The target was a UPF0058 family protein from Halomarina: MRKRELVHVHALLARIRWYADDRGDLPADALDEYDALGVAPTAVYRSKQAHEEAVITLTESLASAVEDTEPTDERSPSHDDQAASAQGD

The starting binder was a nanobody (VHH), numbered sequentially along its chain: EVQLVESGGGVVQPGGSLRLSCVASRILSDIYYMAWYRQTPGNQRDWLATIRSNGLASYADSVKGRFTVSRDNAKNTVYLQMNSLRPEDTALYYCRDLENDYWGQGTLVTVSS

The predicted pose of the binder on its target:
């Protein structure tokens, strides 16, 4: 992947973090490792390798947070409620 | 165009407390992630804490239980309350808009007996 494309992917993932956070879908510590890298998506002067590490870390952190936000207790009732109300028509 | 200005640093004895402030020159409510870092000469900046727009915060293990980050959107200010300070907390402290490469000039905290 070219550096310019990688920087765009990094910026997109940072926006996905915003949307997930704004909805309350992320644990407080979900992105601690990414934050510790200190590589902003807008820091185009940082190396390609720095952005690669940031993208990998951000992707893995977001993926883990999504898995953790689906509580086991609510899986069965949510399926029934969702099927009855959203798609029953 | 937006500047972040840290203040509240100073000299304090071990076990003491300081409260740092970071004033944003634009609307803080448009900044979802604010973070605090610190740096000693010749070293990388260490991440300390991140606070989200909803007030939810996360901390590095080295400061968990001693430092508290908070925000006051009405004043466009983020705070770092530092308690139980140790000599190893001596550093230049920066606030940051986490998604942009905007940093303040830093505020110096010196913890010495």
């Amino acid at each position: 992947m070219r550096k310019r494309e990688l920087v765009h992917v990094h910026a997109l993932l940072a926006r996905i973090r915003w949307y997930a956070d704004d909805r309350g879908d992320l644990p407080a510590d979900a992105l601690d490792e990414y934050d510790a890298l200190g590589v902003a998506p807008t820091a185009v002067y940082r190396s390609k390798q720095a952005h690669e590490e940031a993208v990998i870390t951000l992707t893995e952190s977001l993926a883990s947070a999504v898995e953790d936000t689906e509580p086991t207790d609510e899986r069965s009732p949510s399926h029934d409620d969702q099927a009855a109300s959203a798609q029953g028509d | 165009e937006v500047q972040l200005v840290e203040s509240g640093g100073g000299v304090v004895q071990p076990g003491g407390s300081l409260r740092l402030s970071c004033v944003a020159s634009r609307i803080l409510s448009d900044i979802y992630y604010m973070a605090w870092y610190r740096q000693t000469p010749g070293n990388q900046r260490d991440w300390l804490a991140t606070i989200r727009s909803n007030g939810l915060a996360s901390y590095a293990d080295s400061v968990k239980g001693r430092f508290t980050v908070s925000r006051d959107n009405a004043k466009n200010t983020v705070y770092l309350q530092m308690n139980s300070l140790r000599p190893e907390d001596t550093a230049l402290y920066y606030c940051r808009d986490l998604e942009n490469d905007y940093w303040g000039q830093g505020t110096l905290v010196t913890v010495s007996s």

All structures were predicted, and every statement about binding rests on a computed assessment of their interfaces rather than on measurement.

Predicted affinity for the p.Arg52Ile variant went down. In the starting binder, Arg52 in CDR2 formed a salt bridge with target Asp21, lay against Asp21 and Ala28, and hydrogen-bonded to the target backbone at Pro27 and Ala28. With isoleucine, the binder could not be placed with confidence. A short hydrocarbon side chain offers nothing to a carboxylate, which probably explained the loss. The starting design remained the running best.

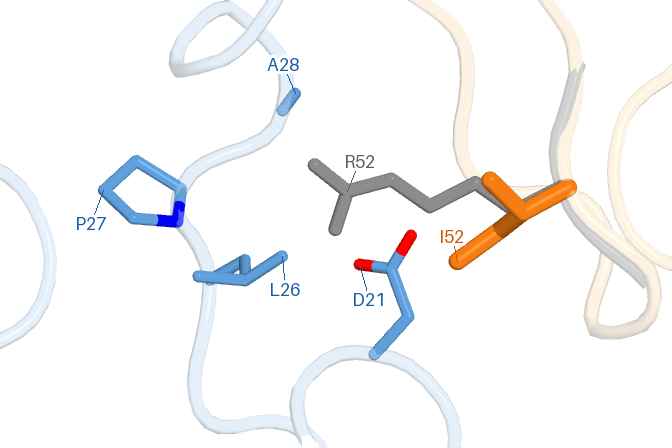
The p.Arg52Ile variant laid onto the earlier pose, with the old side chain in gray, the new one in orange and target Asp21, Leu26, Pro27 and Ala28 in blue. Here and below, any dashes link polar atoms that lie close in one sampled model; only those that persist from model to model count as bonds in the text.

For p.Ser53His, the computed call was better. Ser53 in CDR2 had made no consistent contact with the target. Histidine only grazed target Asp22, but binder Tyr32 in CDR1 gained a hydrogen bond to that same helical residue. The benefit may therefore have been partly indirect, with the larger side chain helping to settle the neighboring loop against the helix. The mutation was carried forward.

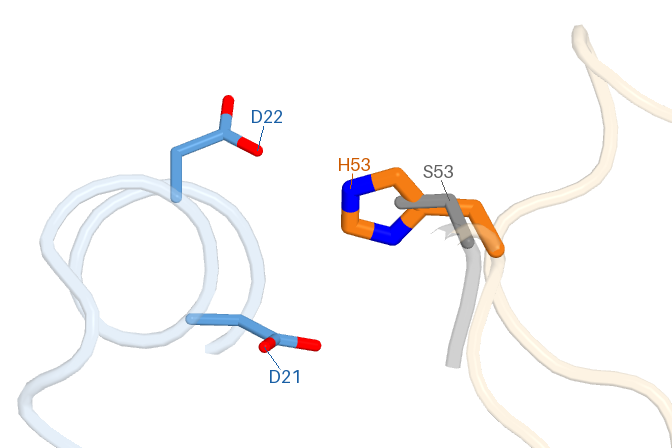
Close-up of p.Ser53His with target Asp21 and Asp22.

The change p.Ser58Gly was predicted to destabilize binding. Ser58 in CDR2 had hydrogen-bonded to target Asp32, and the glycine variant gave no reliable binding pose. Glycine removes the hydroxyl and loosens the backbone, and the interface as it then stood may have had too little support elsewhere to absorb that. The running best kept its serine.

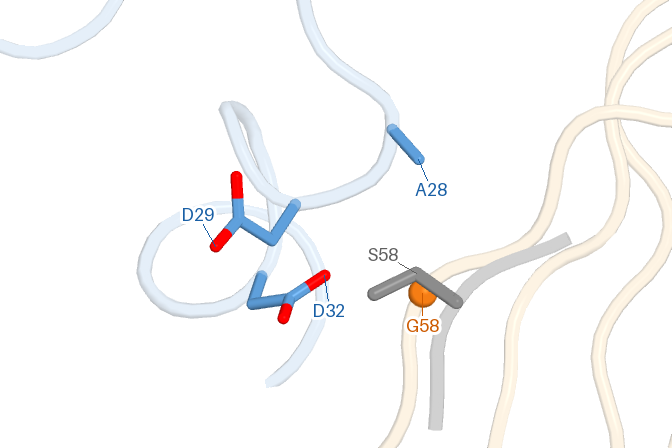
The p.Ser58Gly site beside target Ala28, Asp29 and Asp32.

Predicted affinity fell for the p.Leu56Lys variant. Leu56 in CDR2 had rested on target Ala28, whereas lysine only brushed target Leu26. Elsewhere, binder Arg52 gained packing against target Ala28 and binder Ser58 against target Asp29, while binder Asp101 lost its contact with target Ala43. The nonpolar side chains of this target loop plausibly suited leucine better than a flexible, charged residue, despite the acidic residues nearby. The mutation was dropped.

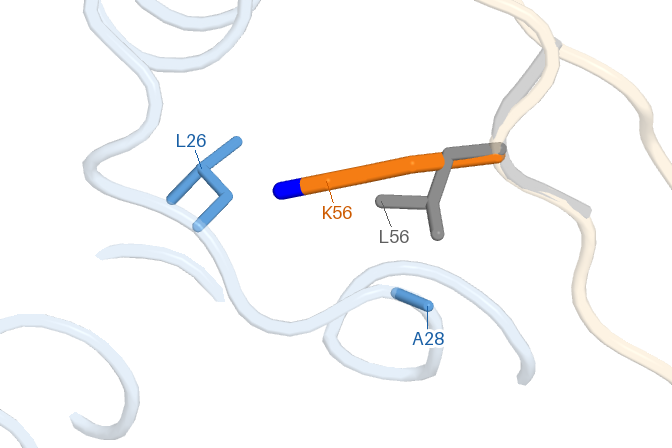
Close-up of p.Leu56Lys with target Leu26 and Ala28.

For p.Arg52Lys, the prediction was essentially no difference. Lysine preserved the salt bridge and packing with target Asp21, but gave up arginine's packing against target Leu26 and its hydrogen bonds to the backbone of Leu26 and Pro27. Binder Ser58 gained contact with target Asp29, and the backbone of binder Asn100 lost a hydrogen bond to target Thr42. This suggested that a positive charge reaching Asp21 mattered more than the bonds to the target loop. The running best retained arginine.

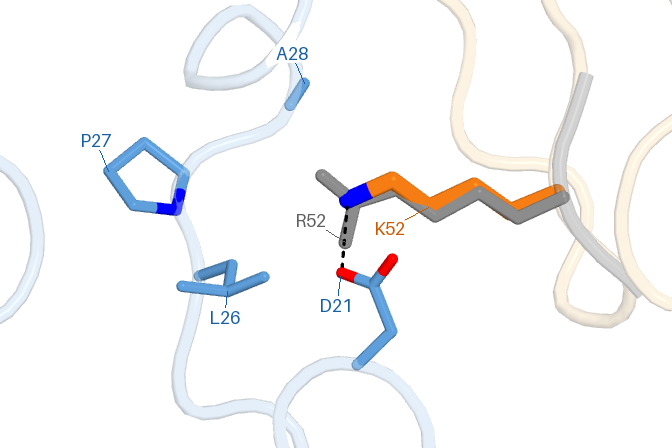
The p.Arg52Lys mutation with target Asp21, Leu26, Pro27 and Ala28.

The modelled verdict on p.Glu99Leu was destabilizing for binding. Glu99 in CDR3 had used its backbone to hydrogen-bond to target Thr42. Leucine lost that bond and made only glancing contact with target Ala14. Since leucine has the same backbone groups, replacing an acidic side chain with a hydrophobic one probably altered how the loop sat. The variant was not kept.

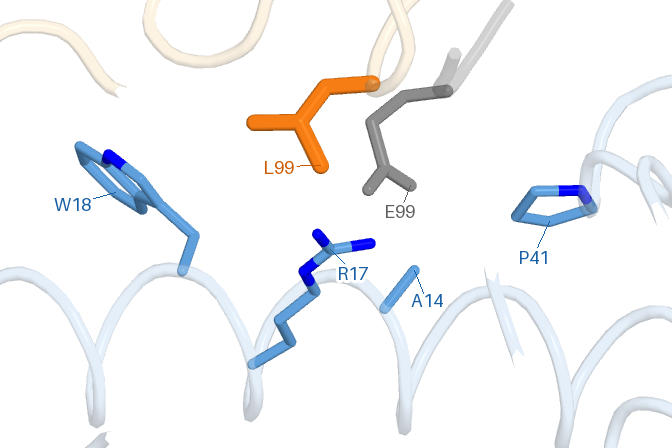
Close-up of p.Glu99Leu with target Ala14, Arg17, Trp18 and Pro41.

Expected affinity for the p.Leu56Tyr variant went down. Tyrosine found no lasting contact to replace leucine's packing against target Ala28. Binder Tyr33 gained a hydrogen bond to target Arg17 but stopped packing against target Asp21, and binder Arg52 lost its packing with target Leu26. Taken with the lysine result, this suggested that a moderately sized aliphatic side chain fitted the spot better than a longer or bulkier one. Leu56 stayed.

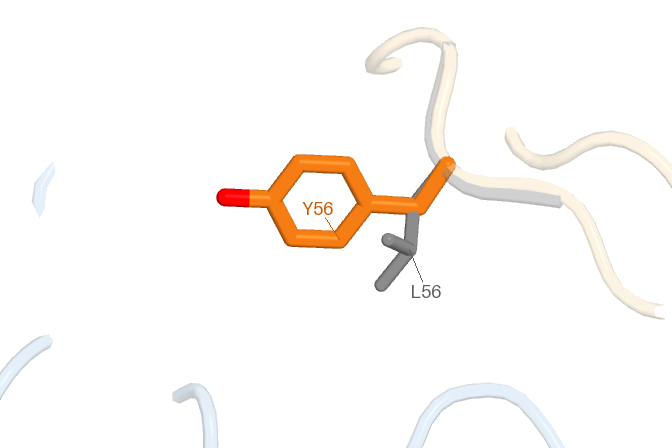
The p.Leu56Tyr site, with the earlier binder laid onto the variant's pose.

For p.Glu99Asp, the computed call was far better. Aspartate kept the backbone hydrogen bond to target Thr42 and added a salt bridge with target Arg17, along with a hydrogen bond and packing to target Trp18. Binder Tyr33 also gained packing against target Leu31, and binder His53 a hydrogen bond to target Asp22, although binder Asn100 lost its backbone bond to Thr42. The charge was unchanged, so geometry was the likely cause: a side chain shorter by one methylene apparently put the carboxylate where both Arg17 and Trp18 could engage it. This variant became the running best.

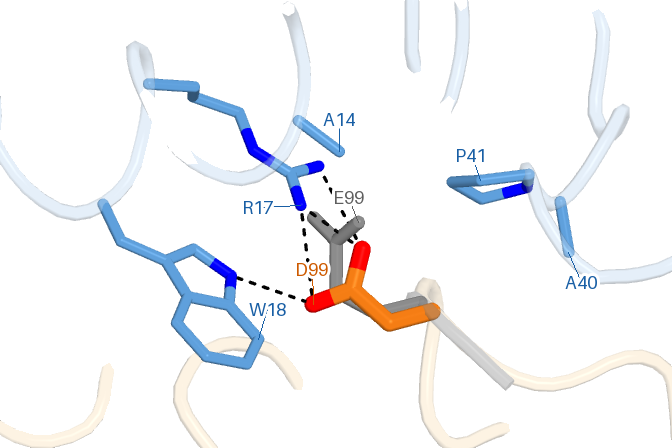
The p.Glu99Asp mutation with target Ala14, Arg17, Trp18, Ala40 and Pro41.

The change p.Arg52Ala was predicted to be strongly destabilizing for binding. In the running best, Arg52 paired with target Asp21, lay against Asp21 and Leu26, and hydrogen-bonded to the target backbone from Leu26 to Ala28. With only a methyl group left, no dependable pose emerged. Even with Asp99 in place, the binder seemed to need a positive charge here, and arginine was retained.

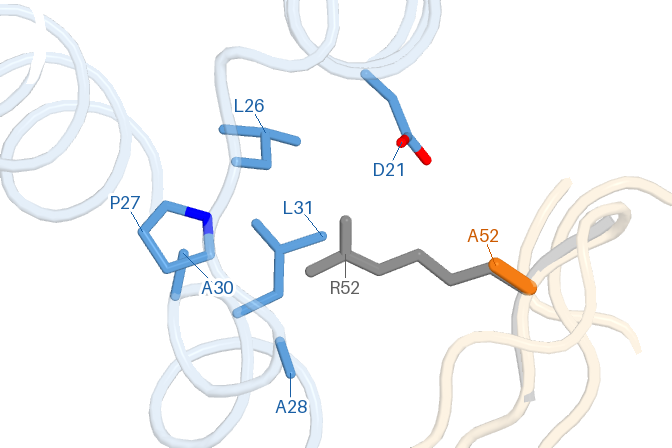
The p.Arg52Ala variant laid onto the earlier pose, with target Asp21, Leu26, Pro27, Ala28, Ala30 and Leu31.

Predicted affinity dropped sharply for the p.Asp99Ile variant. Isoleucine removed the carboxylate that had engaged target Arg17 and Trp18, and the binder's placement became uncertain. As with leucine earlier, a hydrophobic side chain appeared to be a poor match for a site offering a positive charge and hydrogen-bond donors. Asp99 stayed in the running best.

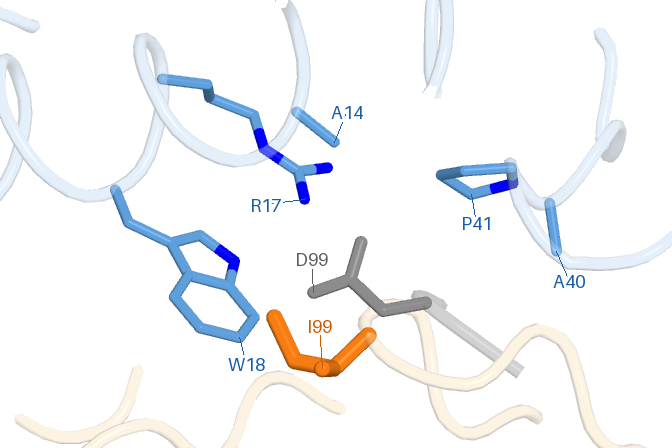
The p.Asp99Ile variant laid onto the earlier pose, with target Ala14, Arg17, Trp18, Ala40 and Pro41.

For p.Leu98Asp, the modelled call was far worse. Leu98 in CDR3 had lain against target Asp35, and the aspartate variant yielded no trustworthy complex. The mutation would have set one carboxylate beside another, making charge repulsion the likely explanation. Adjacent CDR3 positions thus faced opposite charges on the target, Arg17 for position 99 and Asp35 for position 98. The mutation was discarded.

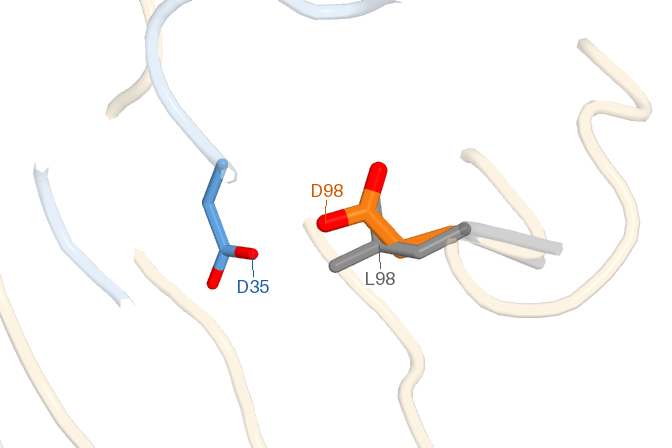
The p.Leu98Asp variant laid onto the earlier pose, with target Asp35.

The computed verdict on p.Arg52Tyr was destabilizing for binding. The binder adopted a different pose, in which tyrosine hydrogen-bonded to the backbone of target Thr42 and leaned on target Val44, replacing arginine's contacts with target Asp21 and the Leu26 to Ala28 loop. Size and hydrogen bonding without a positive charge were apparently not enough to hold the original arrangement. The running best was unchanged.

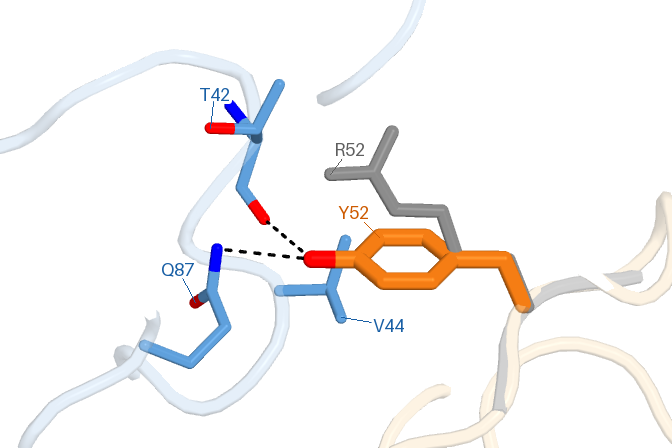
The p.Arg52Tyr site with target Thr42, Val44 and Gln87, the earlier binder laid onto the variant's pose.

Expected affinity for the p.Ser58Tyr variant fell steeply. Serine had hydrogen-bonded to target Asp32, whereas with tyrosine the complex could not be modelled confidently. Tyrosine also carries a hydroxyl, but at the end of a large ring, for which there was probably no room so close to the target helix. It was not carried forward.

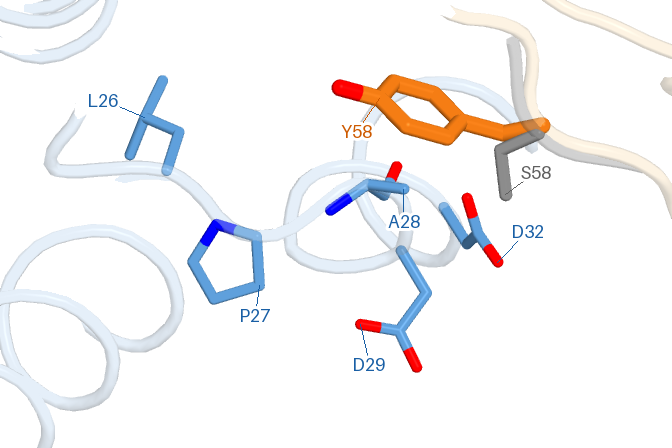
The p.Ser58Tyr variant laid onto the earlier pose, with target Leu26, Pro27, Ala28, Asp29 and Asp32.

For p.Ser58Pro, the predicted call was far worse. The hydroxyl that had bonded to target Asp32 was gone, and again no reliable pose was found. Proline also restricts the backbone and removes its amide hydrogen, so distortion of this end of CDR2 may have mattered more than the missing hydroxyl. The variant was set aside.

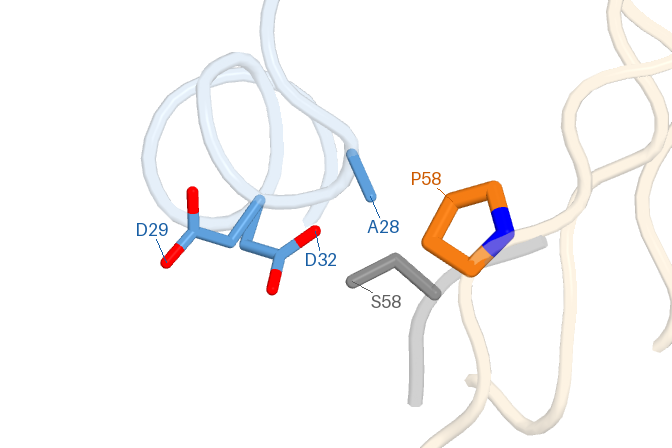
Close-up of p.Ser58Pro with target Ala28, Asp29 and Asp32.

The change p.Leu98Gln was predicted to stabilize binding. Where leucine had simply rested against target Asp35, glutamine hydrogen-bonded to it. Binder Ser58 gained a hydrogen bond to the backbone of target Ala28, while binder Asp101 lost packing against target Ala43 and Tyr45. A neutral amide can donate a hydrogen bond to a carboxylate without the repulsion expected from aspartate, which fitted the ranking of all three residues seen here. The mutation joined the running best.

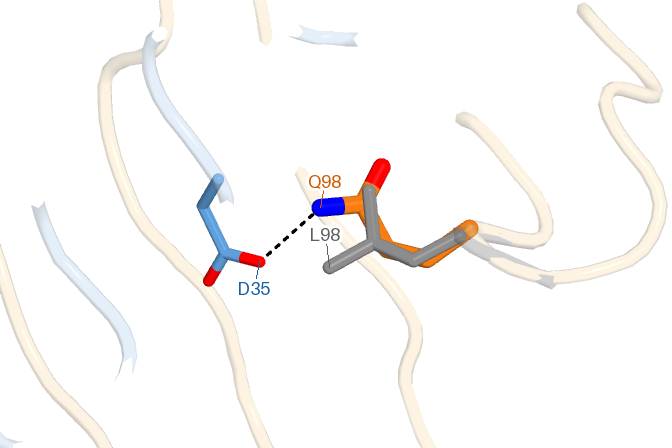
The p.Leu98Gln mutation beside target Asp35.

Predicted affinity went down for the p.Asn100Tyr variant. Asn100 in CDR3 had only skimmed target Thr42, and tyrosine packed against it more fully. The contacts did not explain the decline, but they showed that closer packing need not improve a prediction. Asparagine was retained.

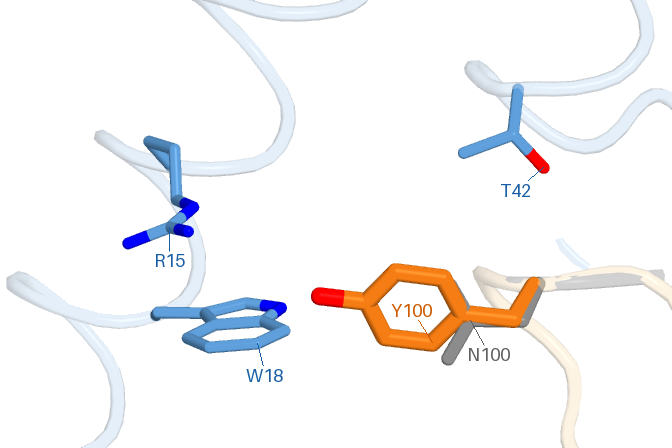
Close-up of p.Asn100Tyr with target Arg15, Trp18 and Thr42.

For p.Ser58Gly, now made on a binder carrying Gln98 and Asp99, the computed call was better. Serine's hydrogen bonds to target Asp32 and the backbone of target Ala28 gave way to light contact with both residues. Binder Asn54 gained a hydrogen bond to target Asp21, and the binder's framework Tyr37 lost its bond to the backbone of target Asp35. The same mutation had been unfavorable before the two CDR3 changes. One reading was that, with CDR3 better anchored, glycine let CDR2 settle differently without unseating the binder. The mutation was kept.

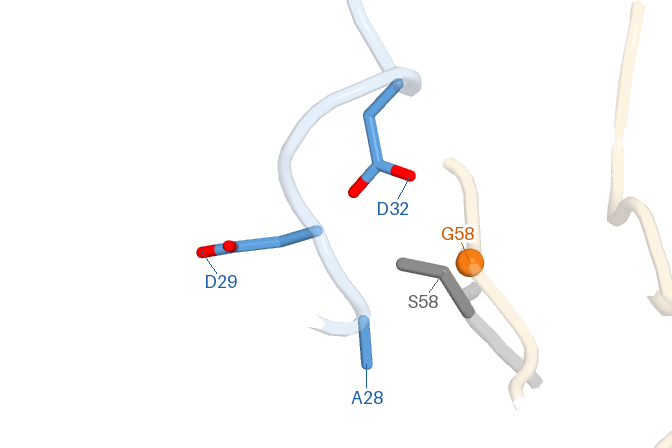
The p.Ser58Gly mutation with target Ala28, Asp29 and Asp32.

The best design overall was p.Ser53His/p.Ser58Gly/p.Leu98Gln/p.Glu99Asp, which had a confidently modelled interface and was predicted to bind far better than the start: EVQLVESGGGVVQPGGSLRLSCVASRILSDIYYMAWYRQTPGNQRDWLATIRHNGLAGYADSVKGRFTVSRDNAKNTVYLQMNSLRPEDTALYYCRDQDNDYWGQGTLVTVSS

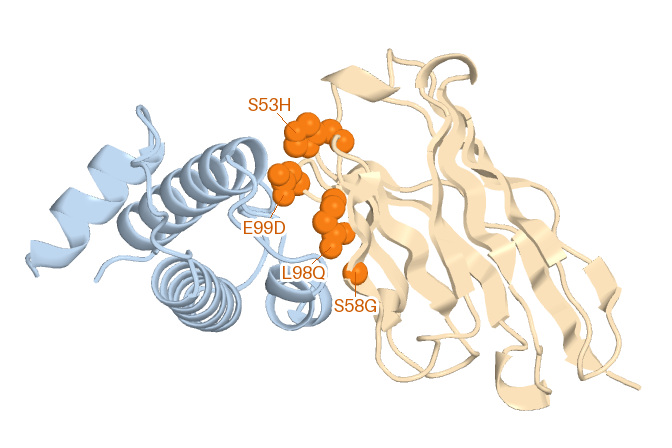
The whole final complex, with the target in pale blue, the binder in pale orange and the side chains that differ from the start as orange spheres.

Overall, the predictions favored a binder that matched the charged residues on the target's helices. Binder position 52 needed a positive side chain for target Asp21, with arginine and lysine about equal. Position 99 did best with aspartate, a short acid facing target Arg17 and Trp18, and position 98 with glutamine, a neutral donor to target Asp35. Histidine was preferred to serine at 53, beside target Asp22, and leucine remained the best residue tried at 56. Position 58 favored a small residue, with glycine overtaking serine only once CDR3 had changed.

Unmutated binder residues carried the rest of the modelled interface, though their preferences went untested. Tyr32 and Tyr33 lay against target Trp18, and framework Trp47 covered target Asp32, Asp35 and Ala36. Hydrogen bonds ran from Thr50 to target Asp35, Asn54 to target Asp21, Arg96 to the backbone of target Gly38, and Asp101 to target Tyr45. The predictions disfavored binders with an uncharged residue at 52, lysine or tyrosine at 56, tyrosine or proline at 58, aspartate at 98, a hydrophobic side chain at 99, or tyrosine at 100.